# Reading an Arginine-Rich Surface: A Minibinder Against Ribosomal Protein bS20

## The site and the starting interface

The target is the small ribosomal subunit protein bS20 from a Gemmatimonadota bacterium, a protein that binds ribosomal RNA in its natural setting. Its surface poses a mixed chemical problem. Arginines crowd the site, each carrying a positive charge on a long, flexible side chain, and between them lies a small greasy patch. A binder has to answer the charge without neglecting the patch, and has to fit both at once. Everything below, structures and outcomes alike, was predicted by a computer model, and none of it has been checked at the bench.

Target sequence: MPQIKSAKKRQRQTESRTLRNKEHRSQLRSAIKKVRGAATKDEATAALKQAEVLIDRAAGKNLIHRNAANRQKSRLHKAVTNKA

Starting binder, a minibinder of 65 residues: DRRLRRRYRRLFRRAARGREELVDQALDAGDIGDDEEWDEVLAEARDNPRLVRLIRAYRRRVRAA

On the target, the charged part of the site comprises R25, R29, R36, R71 and R75. The greasy part comprises L28, I32, I64 and A68, with the polar Q72 close by. The binder met this surface mostly with its second and third helices and the loop between them. D24, Q25, D28 and I32 lay on helix 2, D34 lay in the loop, and E36, E37 and E40 lay on helix 3. Helix 1 contributed R5, which sat near the target's R71 despite their like charges. The backbone of G30 and G33 also hydrogen-bonded to the target's R29.

Each design below changed one binder residue and was compared with the baseline, meaning the best design up to that point.

## Acids and amides facing the arginines

The first design carried D24->N. In the starting binder, D24 sat on helix 2 and packed against the target's R71. Binding verdict for D24->N in the binder: improved, by prediction. N24 still packed against R71, while E37, elsewhere on the binder, lost its packing on R36. Asparagine is nearly the same size as aspartate but has no charge, so a full negative charge was probably not needed here. The contacts do not show where the gain came from. N24 became part of the baseline.

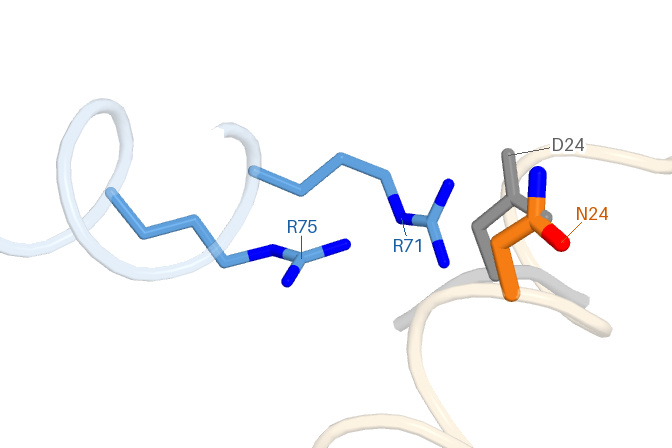
D24->N on the binder, with the old side chain in gray, the new one in orange, and the target's R71 and R75 in blue. These views use one predicted model apiece and draw its polar contacts as dashes; the description keeps to bonds found in a majority of the models.

The next design carried E36->Y, at the start of helix 3, where E36 packed against the target's R36. As long as this substitution was included, the binder was predicted to underperform the baseline by a wide margin. The model found no placement for Y36 that it could trust, so its contacts cannot be read. One plausible reason is that tyrosine gave up a negative charge beside an arginine and added a bulky ring. The baseline kept E36.

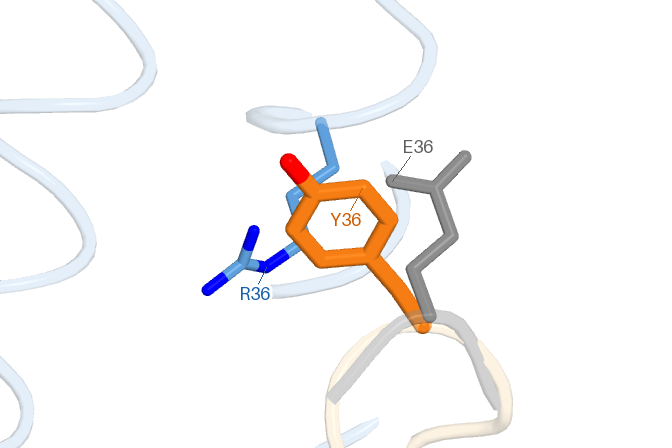
E36->Y on the binder, laid onto the baseline's pose, with the target's R36.

Attention then moved back to helix 2, with D28->Y. D28 was the busiest acid in the interface: it formed salt bridges with the target's R71 and R75 and also packed against R75. With Y28 on the binder, predicted affinity decreased greatly relative to the baseline. Here too the complex could not be placed with confidence. Tyrosine cannot carry aspartate's charge and is much larger, and either difference could account for the loss. D28 stayed.

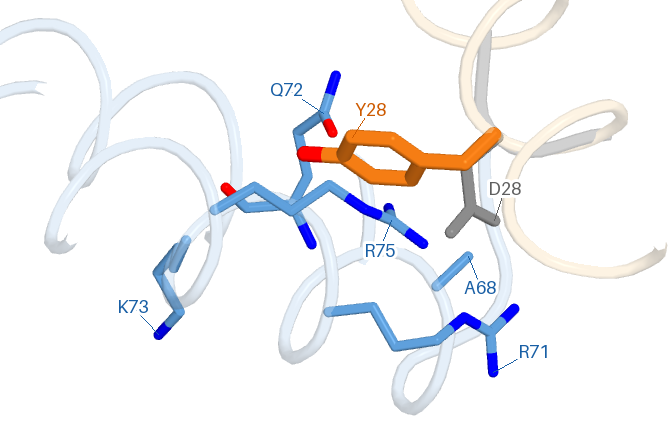
D28->Y on the binder, laid onto the baseline's pose, with the target's A68, R71, Q72, K73 and R75.

D28->N asked a finer question at the same position, since asparagine keeps roughly the size of aspartate and removes only the charge. The residue being replaced was the same one, bridging R71 and R75. Against the target, D28->N made for a much worse binder, again by prediction. No reliable pose emerged for N28. Because size barely changed, the likeliest reason is the missing negative charge between two arginines. The baseline was unchanged.

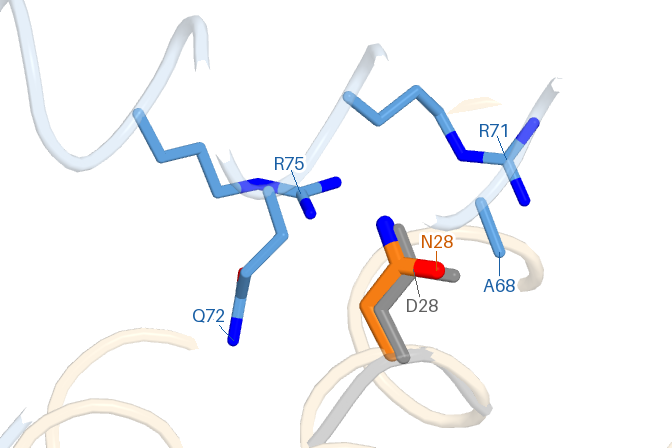
D28->N on the binder, laid onto the baseline's pose, with the target's A68, R71, Q72 and R75.

The following design put an aromatic ring on helix 3 through E37->F. In the baseline of that moment, E37 formed salt bridges with the target's R36 and R75. With F37 in the binder, its affinity for the target was expected to fall sharply. The model could not settle on how this version would sit. Phenylalanine replaces a charged side chain with a large greasy one, which probably suited a spot between two arginines poorly. E37 remained.

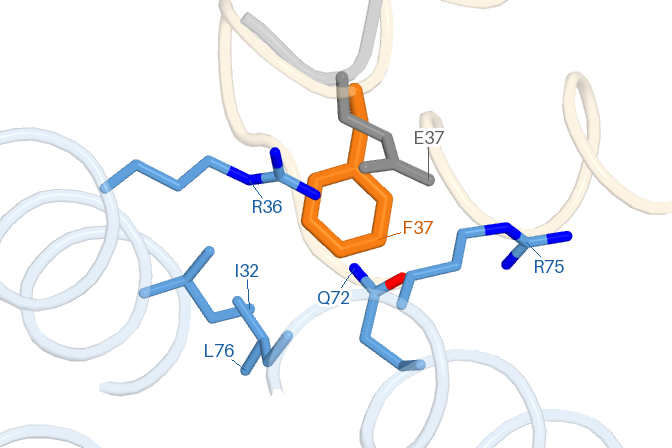
E37->F on the binder, laid onto the baseline's pose, with the target's I32, R36, Q72, R75 and L76.

Q25->N was a much quieter substitution, shortening a side chain while keeping its amide. Q25, on helix 2, packed against the target's R75. Predicted binding verdict for Q25->N: worsened, though less severely than for the substitutions at 28, 36 and 37. N25 had no dependable pose either. Since both residues are neutral amides, the shorter reach of asparagine is the natural suspect. The baseline kept Q25.

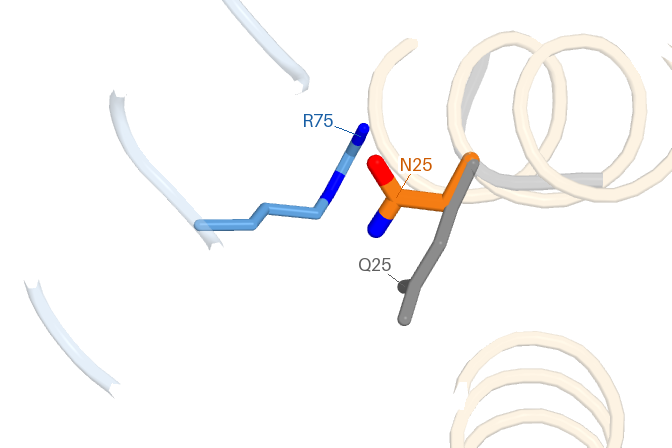
Q25->N on the binder, laid onto the baseline's pose, with the target's R75.

## The greasy contact and the helix 3 acids

I32->V changed the binder's main greasy contact. Near the end of helix 2, I32 packed against the target's L28, I32, I64 and Q72. As long as this substitution was included, the binder was predicted to outbind the baseline. The whole pose shifted: V32 now packed against the target's R29 and I32, and E37 regained its packing on R36. Valine is slightly smaller than isoleucine but still nonpolar, so it may have allowed a better overall fit while keeping the contact greasy. V32 was carried forward with N24.

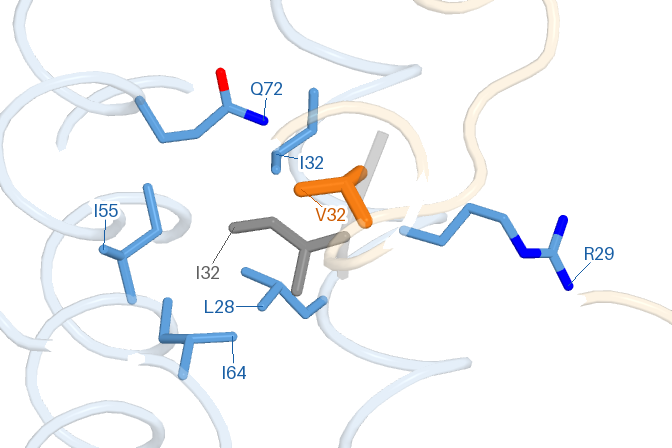
I32->V on the binder, with the target's L28, R29, I32, I55, I64 and Q72.

E40->L replaced an acid further along helix 3. E40 formed a salt bridge with the target's R36. For the variant with L40, predicted affinity was about matched to the baseline. The new leucine made only slight contact with R36. Losing the salt bridge at so little predicted cost suggests that this charge pair added little on balance. With no clear gain, E40 stayed in the baseline.

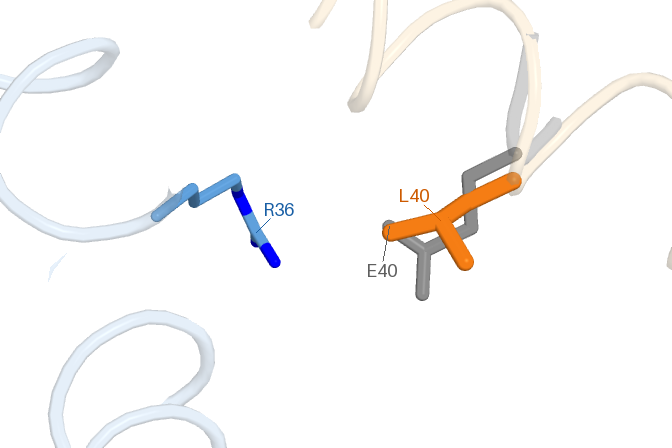
E40->L on the binder, with the target's R36.

E37->D returned to position 37 with a gentler change, the same charge on a side chain one carbon shorter. By now E37 packed against the target's R36, formed a salt bridge with it, and hydrogen-bonded with Q72. Against the target, E37->D made for a far worse binder in the model's estimate. D37 kept the salt bridge and the hydrogen bond but lost the packing on R36. Neighbours moved as well: Q25 let go of R75, V32 traded the target's I32 for I64, D28 picked up A68, and D34 exchanged its packing on K33 for a salt bridge with R36. The shorter side chain may have disturbed the fit around it, since the charge itself was preserved. The baseline kept E37.

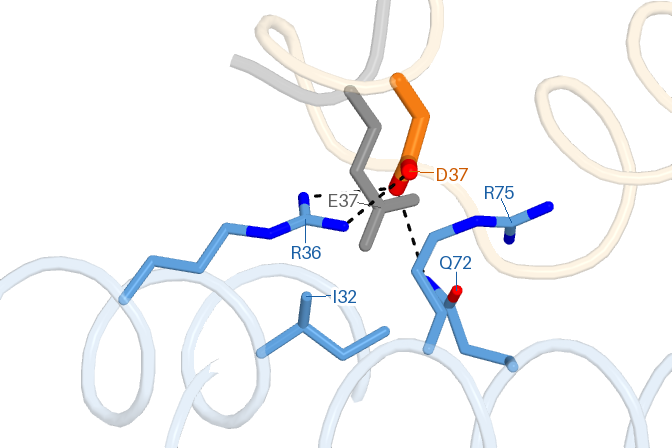
E37->D on the binder, with the target's I32, R36, Q72 and R75.

## Helix 2 and the loop beside it

D28->A cut the side chain at position 28 back to a single methyl group. D28 was still bridging the target's R71 and R75 and packing against R75. Should the binder carry A28, its affinity for the target was predicted to fall steeply. The pose could not be assigned with confidence. Alanine has neither charge nor reach, so it probably left the two arginines without a partner. D28 was retained.

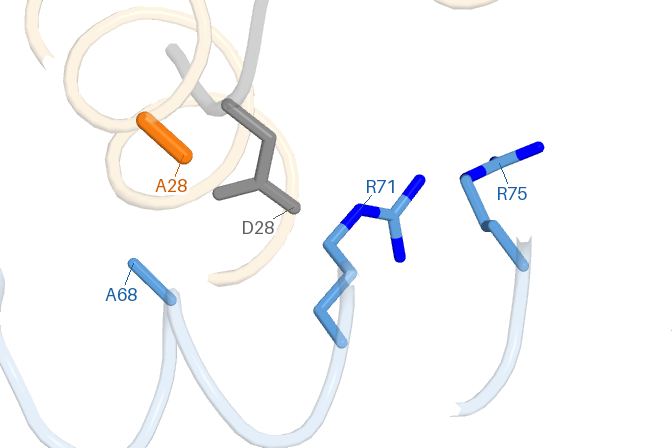
D28->A on the binder, with the target's A68, R71 and R75.

D34->Y moved to the loop between helices 2 and 3, where D34 packed against the target's K33. The predicted verdict for Y34 in the binder: strongly worsened. Its position in the complex remained uncertain. A large aromatic ring in place of a small acid may simply have been hard to fit in this loop, and it also removed a negative charge beside a lysine. D34 stayed.

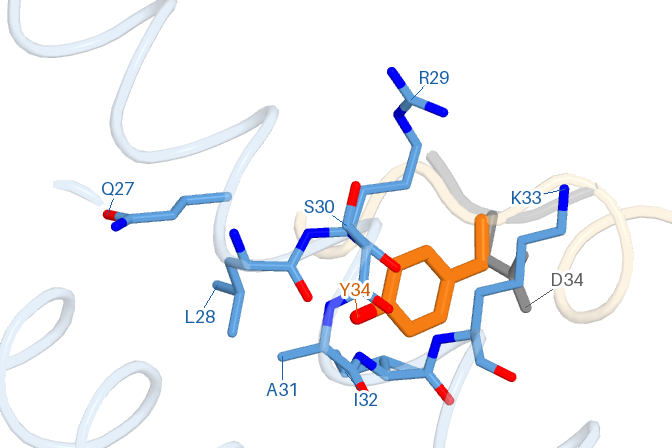
D34->Y on the binder, laid onto the baseline's pose, with the target's Q27, L28, R29, S30, A31, I32 and K33.

V32->S tested the greasy contact again, this time with a small polar residue. V32 packed against the target's R29 and I32. With this substitution, the binder was predicted to fall far behind the baseline. S32 made only faint contact with L28, R29, I32 and Q72, and the pose shifted. R5 moved away from R71 and Q25 lost R75, while D34 left K33 to pack against the target's I32 and R36 and form a salt bridge with R36. Serine is smaller and polar, so it likely could not fill the space that valine had covered. V32 was kept.

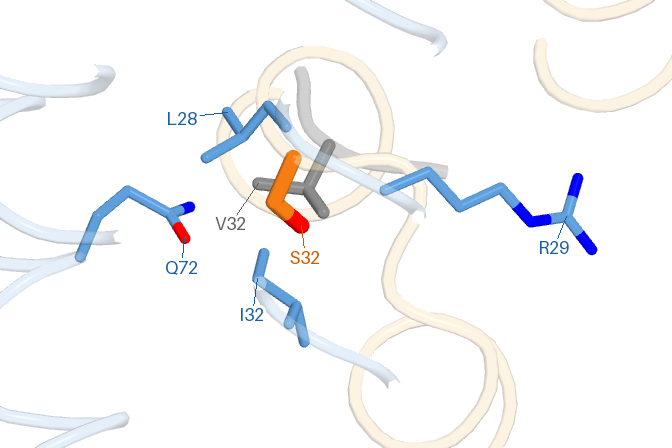
V32->S on the binder, with the target's L28, R29, I32 and Q72.

N24->S revisited the position changed in the first design. N24 packed against the target's R71. With S24 on the binder, affinity was predicted to decrease greatly relative to the baseline. Yet S24 still packed against R71, and no other listed contact changed, so the contacts do not explain the size of the drop. Serine is smaller than asparagine and lacks its amide, which may matter here. N24 stayed.

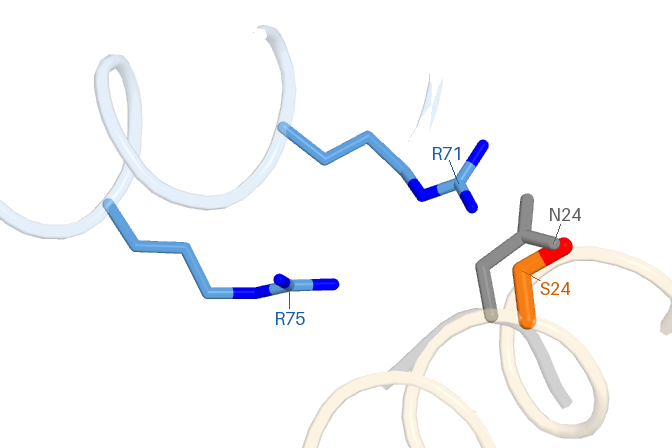
N24->S on the binder, with the target's R71 and R75.

D28->Q offered position 28 a longer, neutral amide in place of the acid that bridged R71 and R75. Against the target, it made for a much worse binder, as predicted. The model gave no trustworthy placement for Q28. Like asparagine, glutamine can form hydrogen bonds but carries no charge, and that shared lack is the likeliest reason. The baseline kept D28.

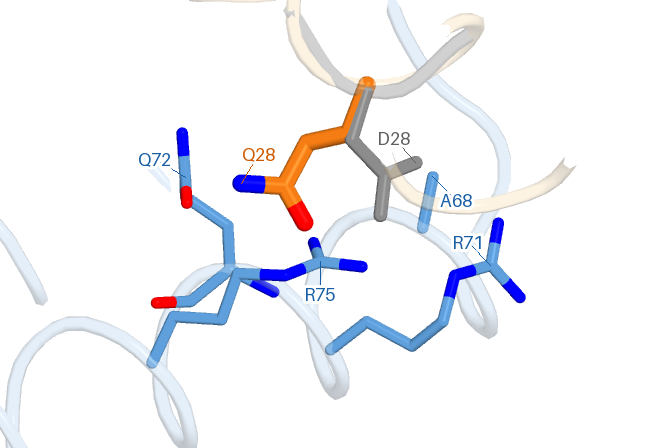
D28->Q on the binder, laid onto the baseline's pose, with the target's A68, R71, Q72 and R75.

## Helix 1 and the acidic positions

R5->K exchanged one positive side chain for another on helix 1. R5 sat close to the target's R71, an apparently unfavorable meeting of like charges. Should the binder carry K5, its affinity for the target was expected to fall by a large amount. K5 held no lasting contact with the target, and the pose shifted. N24 lost R71, and Q25 and D28 both lost their packing on R75, while D28 gained A68 and D34 gained the target's I32 and R36. Charge cannot be the reason, since both residues are positive. The broader, flatter end of arginine may have suited the spot better. R5 remained.

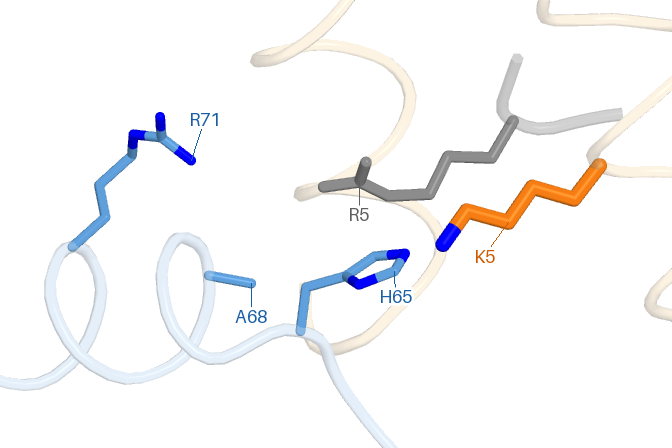
R5->K on the binder, with the target's H65, A68 and R71.

D28->E kept the negative charge at position 28 and lengthened the side chain by one carbon. D28 made its usual salt bridges with the target's R71 and R75 and packed against R75. The predicted verdict for E28 in the binder: much worse. The salt bridges survived, and E28 packed against A68 and R71 instead of R75. R5 lost its place near R71, and the backbone of D31 hydrogen-bonded to R29 rather than R25. With charge and salt bridges intact, the extra length is the probable culprit. D28 held its place.

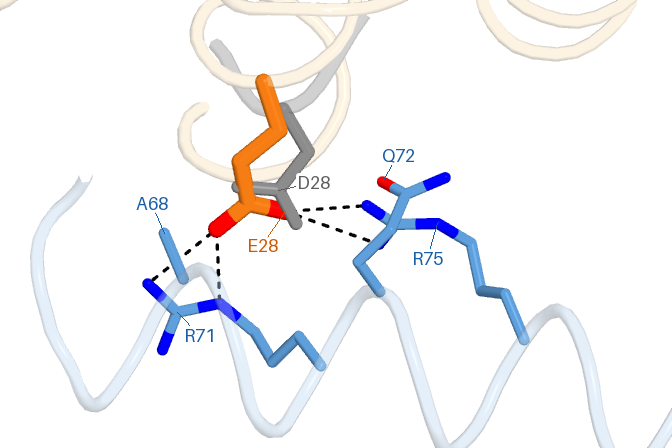
D28->E on the binder, with the target's A68, R71, Q72 and R75.

E37->G removed the side chain at position 37 altogether. E37 packed against the target's R36, formed a salt bridge with it, and hydrogen-bonded with Q72. As long as G37 was included, the binder was predicted to outbind the baseline. G37 itself made only marginal contact with R36. Around it, D28 gained packing on A68, and D34 turned from K33 to pack against the target's I32 and R36. Removing the bulk may have let these neighbours settle closer, but the contacts do not fully explain why glycine fared well where aspartate had fared so poorly. G37 joined the baseline.

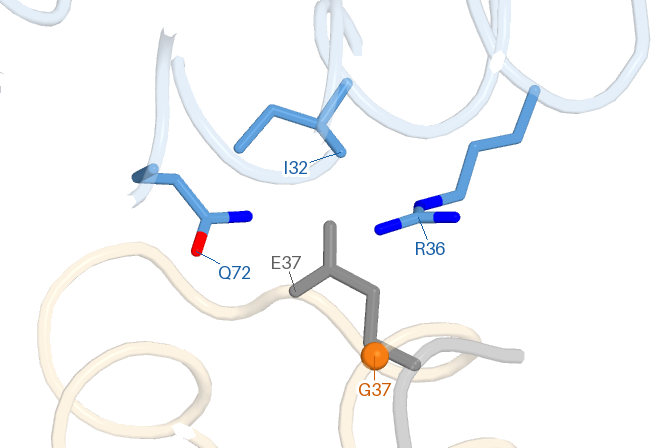
E37->G on the binder, with the target's I32, R36 and Q72.

## The best design and what the site wants

The best design combined D24->N, I32->V and E37->G, and it was predicted to bind far better than the starting binder.

Final binder sequence: DRRLRRRYRRLFRRAARGREELVNQALDAGDVGDDEGWDEVLAEARDNPRLVRLIRAYRRRVRAA

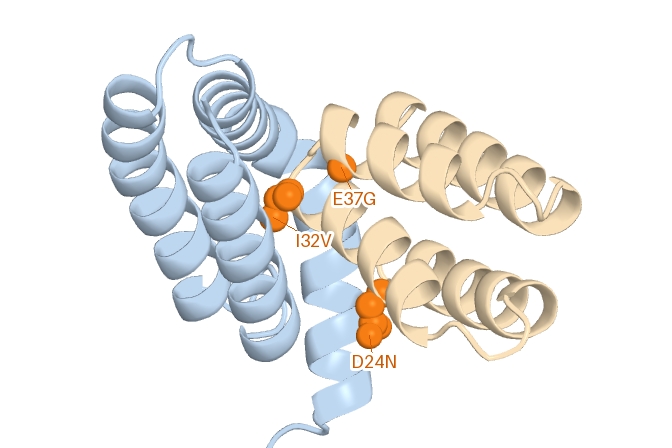
The whole final complex, with the target in pale blue, the binder in pale orange, and the side chains that differ from the start shown as orange spheres.

The predictions favor a binder that places its negative charge precisely. Position 28 carried the clearest lesson. There, aspartate held the target's R71 and R75, and every replacement tried was predicted to be far worse, whether neutral, aromatic or simply one carbon longer. Both the charge and the short reach appear to matter.

Position 32, facing the greasy patch around the target's L28 and I32, called for a compact nonpolar side chain. Valine was favored over isoleucine, and serine was strongly disfavored. At position 24, beside R71, asparagine did better than either aspartate or serine, so neither more charge nor less bulk helped. Position 25 favored glutamine's length over asparagine's, and position 5 favored arginine over lysine, even with the target's R71 close by.

Not every acid was worth keeping. At position 37, glycine was favored over glutamate, while aspartate and phenylalanine were each far worse than the glutamate they replaced, so the lesson is specific to glycine rather than a general call for something small. At position 40, leucine and glutamate came out about even, so the salt bridge to R36 seems dispensable.

Large aromatic rings are best avoided at the positions where they were tried, 28, 34, 36 and 37. At 34 and 36, tyrosine was the only alternative tested, so the safest reading is to keep the existing acids. In the final model, D34 packed against the target's I32 and R36, formed a salt bridge with R36 and hydrogen-bonded with Q72, which makes that loop acid look especially worth protecting.